Biochemist: The target is oligoribonuclease from Gammaproteobacteria: MSFHESNLIWLDLEMTGLEPKTDKILEIATIVTDCDLNILAEGPVIAIHQSDELLNGMDEWCVNQHGQSGLTERCRQSVFDEQYAIEQTIKFLEKWVPKGASPMCGNSIGQDRRFLNAYMPVLEDYFHYRNLDISTIKELARRWKPDVLKKVKKKGVHLALEDIHESIAELKVYRTEFFNL

The starting antibody Fv, each chain numbered sequentially: VH: EVQLQESGPSLVKPSQTLSLTCSVTGDSVTRNSWSWIRKFPGNKLEYMGYIFTSGDTYYHPSLKSRISITRDTSKNQYYLQLNSVTTEDTATYYCARIYSSYWGQGTSVTVSS VL: DIVLTQSPATLSVTPGDSVSLSCRASQSIENLLHWYQQKSHESPRLLIKYADELISGIPSRFSGSGSGTDFTLSINSVETEDFGMYFCQQGGSFARTFGGGTKLEIK

The two are predicted to dock like this:
């Protein structure tokens, strides 16, 4: 039995850019861990359908990155909308974590929260209003103990599920190498 | 409790534009995705199109040239416009939240001269 | 468009009978098939989503099964309130469609 109020929901989005008012969500993934960062389950990985016009109109960096990862074609072929993504993600999360119990966990997760607020507000409401932002810890490590950052390994593939695994691994590095526990 | 209610004319002349309103209470038109569906005489149901949480729309290909779905967040309403109607557009029109049991009661529209 | 073929078109039964309604898709839609009920003068009501997930508040005498192209809605011991139209609806393409419906009527 692993359902628990102390479990942590990890989230990552892939987007067409950085501005929630004009950019769109391309992919969503979630992972649930316990409070010790042991992975309990991986949630659905959902590419969200987007028009050819939108996908072809992304800036040069996004076109290249999402083309190389295969995400652009997954979005073009997808039959899933944002409402489907909300429903399937919540259906997964409610098996593991009570509504409102977990902060939103990830790197620069405040940006992901802005996109959920604009496009998937029912899913945003499933999280506690607090964030567990690994990038905050990264900024402290850069300033106070920069050698710790040499131990953080990232491939930067820009796929939502893989990026979550990297965020969890990053926090484990900080737990052993940055925090005094 | 989520409730939806259609409103608009019950009679429209051929070649005119059919305009319907769906009023939503108990939920926000920007927090979920919404559809228009119609039921023809003879009990055939047809999805006409959707408006998603993003504000993007999808229209059934058979209607794409004459349909428009929009919303007004301040009134918590979303709308159907169907241009150039014919007698074949005579149907009961429903608004609904997709993937749910939340449907309006339906409004009967007759297209006749 | 994905065509959904429902059979039979009409099913006449006595309360207490158990029945099965068929929905066949023109191509595989995995489990992306939903069932609606519509009684006279009412709006459609979602009974089952994703082939076999019973909606909260729907009586347990309703059940769904199937995947791919062949799907079944079953009603164990039909009650008088169950008479009406039943529609399947697919989410296996963005151009979502309904089946033609099965009328469940009293014999």

Structural biologist: All structures and binding outcomes here are model predictions rather than measurements.

Biochemist: Do H:R31K, H:F52L and L:L32F together cost us binding? H: and L: mark our heavy and light chains; target residues go unprefixed.

Structural biologist: Yes, predicted binding falls sharply. H:K31 loses arginine's salt bridge with D125, H:L52 still touches D81, and L:F32 trades F80 for Y84 and Q88. H:N32's hydrogen bond to Q83 also goes. Blame can't be divided among the swaps.

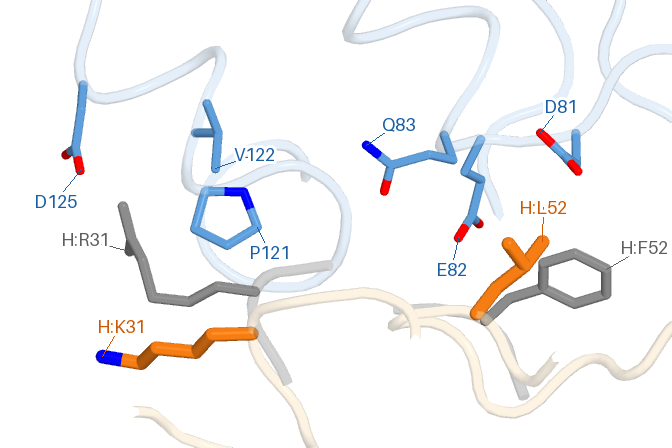
H:R31K and H:F52L near D81, P121 and D125, with old side chains gray, new ones orange and target residues blue. Throughout, dashed lines are the polar contacts of just the one model drawn; only those that persist from model to model count as bonds in the text.

Biochemist: What happens with H:R31H alone?

Structural biologist: Predicted binding gets much weaker. Arginine in CDR-H1 reaches P121 and D125; histidine yields no reliable pose, so the cause is unclear.

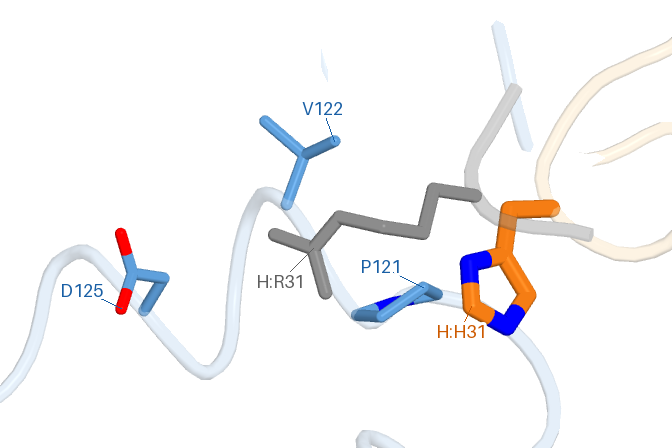
H:R31H near P121, V122 and D125.

Biochemist: Does H:R31S with L:F94K weaken or strengthen binding?

Structural biologist: It strengthens predicted binding, making this our template, the design we build on. H:S31 gives up P121 and D125, so that salt bridge is dispensable here. In CDR-L3, L:K94 leaves phenylalanine's patch on H49 and V79 through D81, hydrogen-bonding to R76's backbone and touching Q77. The antibody shifts: H:F52 takes over H49 and V79, and H:S33 bonds to D81. Neither swap earns sole credit.

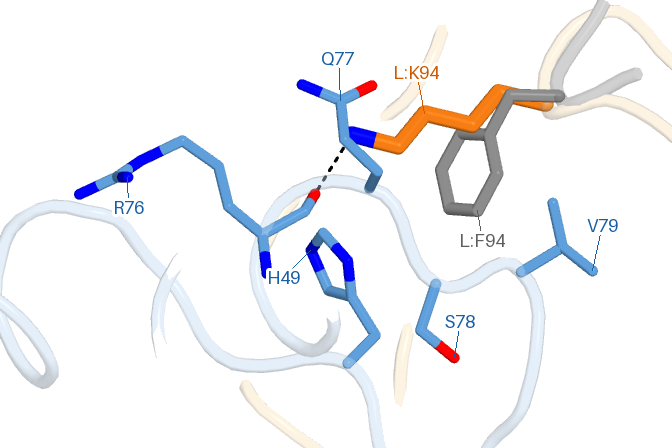
L:F94K near R76, Q77 and V79, with the old binder laid onto the new pose.

Biochemist: Is the mutant with H:S54Y, L:E53D and L:S93G tighter or looser than the template?

Structural biologist: Looser, in the model. H:Y54 reaches K24, E82 and Y119, which serine doesn't, L:D53 adds a salt bridge to K91, and L:G93 still only grazes V79. But H:T53 loses D81 and its hydrogen bond to E82, which tyrosine now bonds instead. That exchange may be unfavorable.

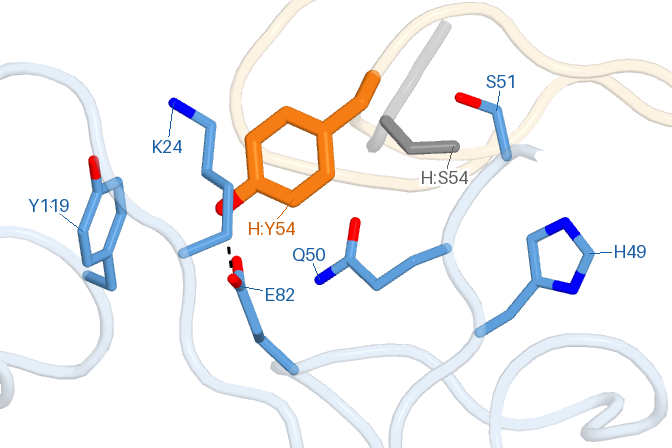
H:S54Y near K24, E82 and Y119.

Biochemist: Is the effect of H:Y99F on affinity positive, negative or null?

Structural biologist: Negative, as predicted. This CDR-H3 ring keeps D81 and Y84 and adds F80, but the hydrogen bond to V79's backbone goes, suggesting the hydroxyl matters. L:L32 also loses Y84.

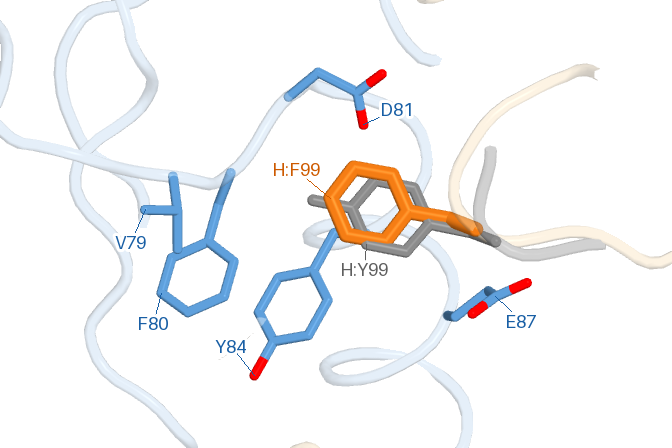
H:Y99F near V79, F80, D81 and Y84.

Biochemist: Would adopting H:N32R with H:T53P improve our hit?

Structural biologist: No, it's a predicted setback. H:R32 bonds to Q83, which asparagine only brushes. In CDR-H2, proline keeps D81 but lacks threonine's hydroxyl and loses the E82 bond, a plausible cost.

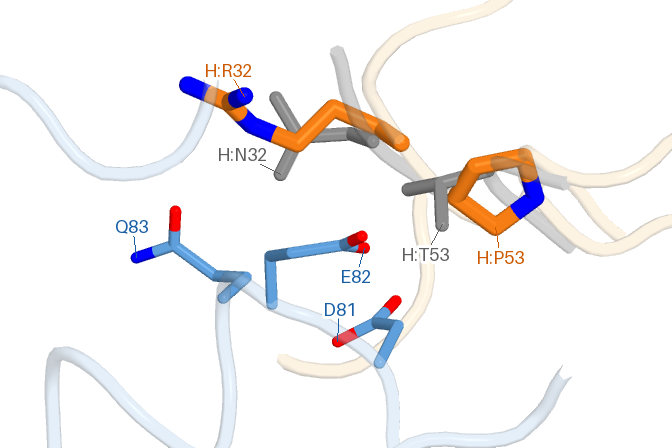
H:T53P and H:N32R near D81, E82 and Q83.

Biochemist: Does L:E53W cost us anything?

Structural biologist: No, it gains predicted binding and becomes the template. Glutamate in CDR-L2 touches only K91; tryptophan spreads across E87, Q88 and K91. Its broad ring probably covers this helix face better, while removing a negative charge near E87.

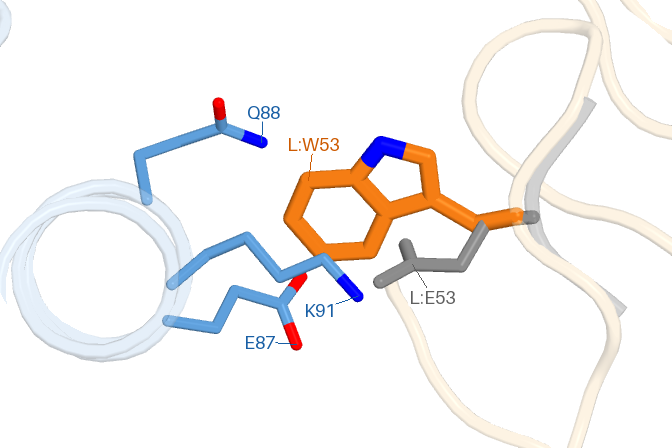
L:E53W near E87, Q88 and K91.

Biochemist: What happens if we go with L:L32I and L:G91S?

Structural biologist: Modelled binding gets weaker. Leucine in CDR-L1 spans F80 and Y84; isoleucine, branching closer to the backbone, keeps only F80. L:S91 skims V79 as glycine does, so the lost packing is the likelier cause.

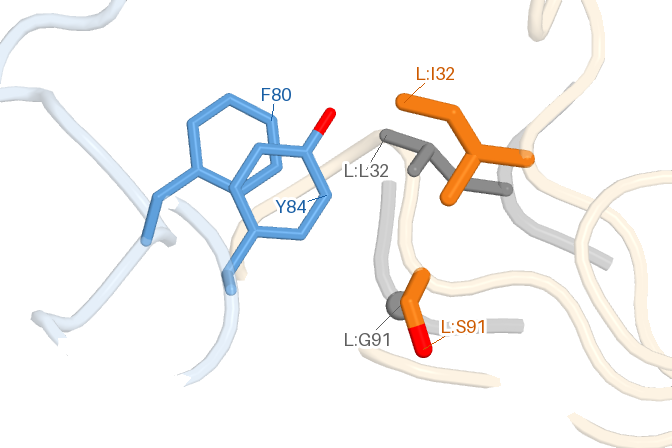
L:L32I and L:G91S near F80 and Y84.

Biochemist: Does L:S93R weaken or strengthen binding?

Structural biologist: It weakens it, by prediction. Serine hardly meets V79, whereas arginine touches H49 and V79 and bonds to the backbones of Q77 and V79. But the antibody moves. Despite new contacts, including H:D56's salt bridge with K24, H:S33 loses D81 and H:F52 loses H49 and V79. The earlier arrangement seems worth more.

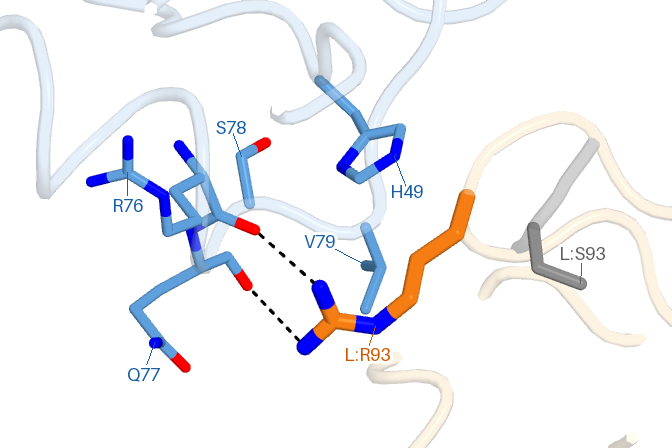
L:S93R near H49, Q77 and V79, with the old binder laid onto the new pose.

Biochemist: Is L:N31H tighter or looser?

Structural biologist: Neither; predicted affinity roughly matches the template, which stays. Histidine bonds to Y84 where asparagine has no stable contact, yet brings no clear gain.

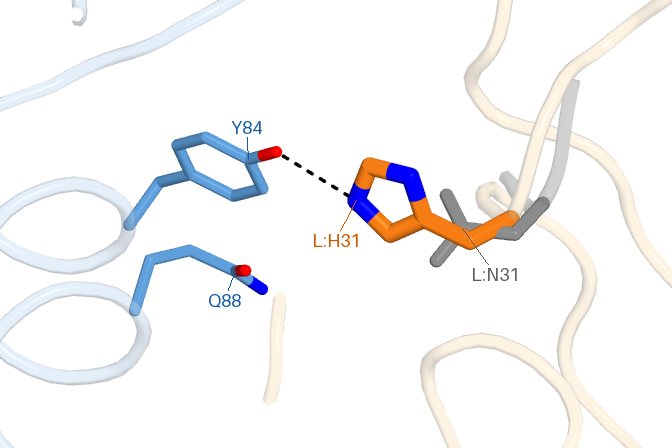
L:N31H near Y84 and Q88.

Biochemist: Are H:Y99W, L:K94R and L:R96Q together positive, negative or null?

Structural biologist: Negative, computationally. L:R94 keeps the R76 bond, trading Q77 for V79. H:W99 keeps Y84 and trades D81 for F80, while L:Q96 loses steady contact. The hydrogen bonds from H:Y99 and L:R96 to V79's backbone both vanish, which may explain it.

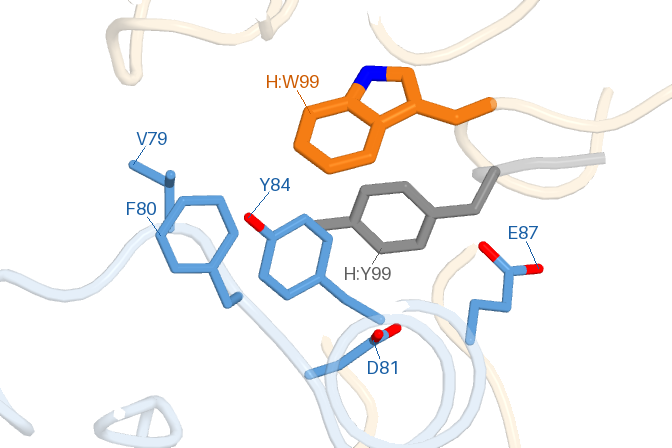
H:Y99W near V79, F80, D81 and Y84.

Biochemist: Would H:T53R, L:K49T and L:K94N improve our hit?

Structural biologist: No, that's a large predicted setback, with no trustworthy pose. The replaced residues bond to E82, E87 and R76 respectively, the E87 link being a salt bridge from the framework. Which change matters most is unknown.

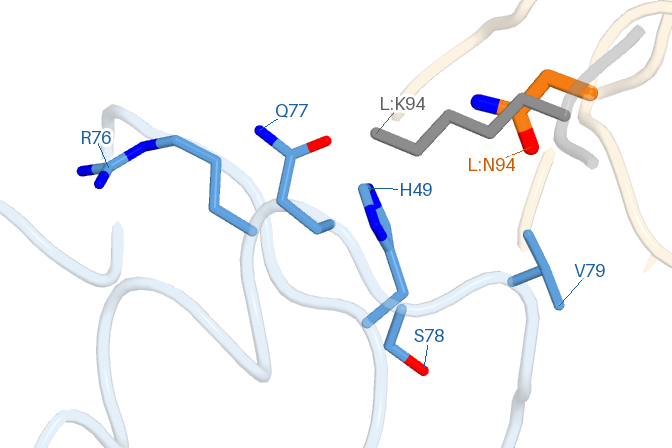
L:K94N near R76, Q77 and V79, with the mutant laid onto the earlier design's pose.

Biochemist: Does L:K94D cost us binding?

Structural biologist: Yes, heavily, the model says. Aspartate loses R76 and Q77 and merely grazes V79. Short and negative, it presumably can't replace lysine as a donor to a backbone carbonyl. H:Y99 also loses D81, and L:W53 loses Q88.

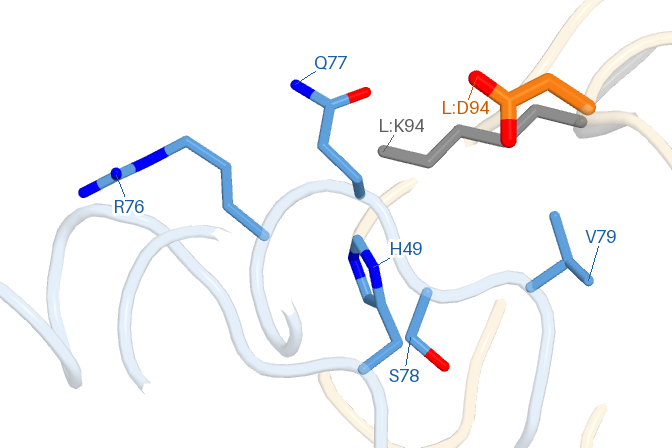
L:K94D near R76, Q77 and V79.

Biochemist: What happens with H:N32Y, L:N31H and L:A95L?

Structural biologist: Predicted binding improves, and this becomes the template. H:Y32 rests against Q83, which asparagine scarcely reaches, L:H31 again bonds to Y84, and H:S54 picks up Q50. L:L95, like alanine, has no lasting target contact. Since L:N31H alone is neutral, tyrosine is a plausible contributor, though it isn't isolated.

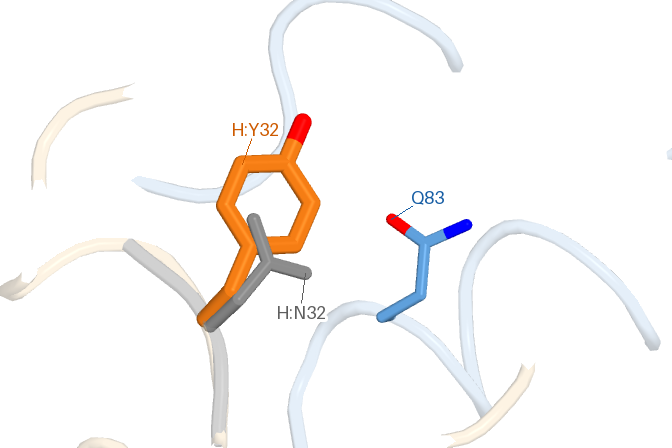
H:N32Y near Q83.

Biochemist: Do H:F52T, H:T53K and H:Y99I weaken or strengthen binding?

Structural biologist: They greatly weaken predicted binding, leaving no dependable pose. All three original residues touch D81, and the two rings also engage V79. Disturbing so much of the central patch probably explains it.

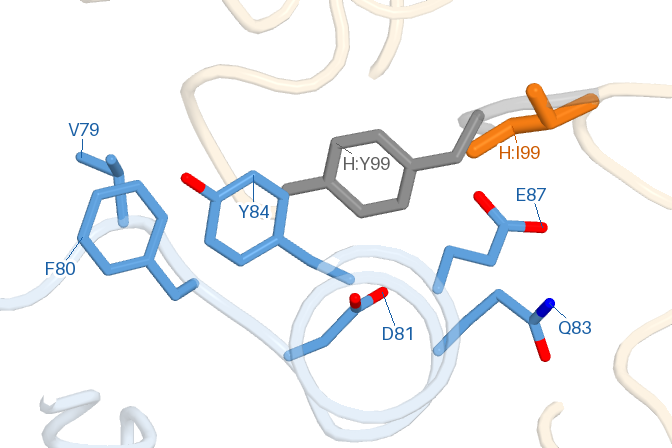
H:Y99I near V79, D81, Q83 and Y84.

Biochemist: Which design is best overall?

Structural biologist: The template carrying H:R31S, H:N32Y, L:N31H, L:E53W, L:F94K and L:A95L, predicted to bind far better than the start, with a confidently modelled interface: VH: EVQLQESGPSLVKPSQTLSLTCSVTGDSVTSYSWSWIRKFPGNKLEYMGYIFTSGDTYYHPSLKSRISITRDTSKNQYYLQLNSVTTEDTATYYCARIYSSYWGQGTSVTVSS VL: DIVLTQSPATLSVTPGDSVSLSCRASQSIEHLLHWYQQKSHESPRLLIKYADWLISGIPSRFSGSGSGTDFTLSINSVETEDFGMYFCQQGGSKLRTFGGGTKLEIK

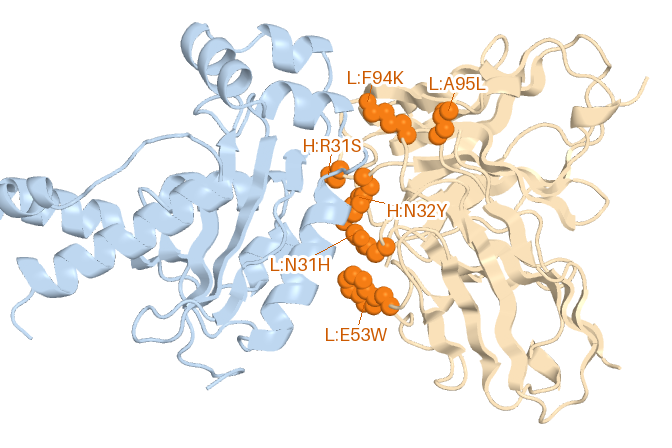
The final complex, target pale blue and binder pale orange, with side chains that differ from the start as orange spheres.

Biochemist: So what does this target want?

Structural biologist: The predictions favor hydrogen-bond donors for the exposed backbone at R76 and V79: long, positive L:K94 and L:R96, and the hydroxyl of H:Y99. They favor small hydroxyl residues, H:S33 and H:T53, facing acidic D81 and E82, with aromatic H:F52 over H49 and V79. Along the helix, they favor L:L32 across F80 and Y84, L:Y50 and L:K49 engaging E87, broad L:W53 over E87 and K91, and possibly H:Y32 on Q83.

They disfavor aspartate at L:94, removing H:Y99's hydroxyl, and bulky additions such as L:R93 that gain contacts while displacing established ones. Support is firmest at L:53, L:93, L:94 and H:99, where single swaps isolate the effect.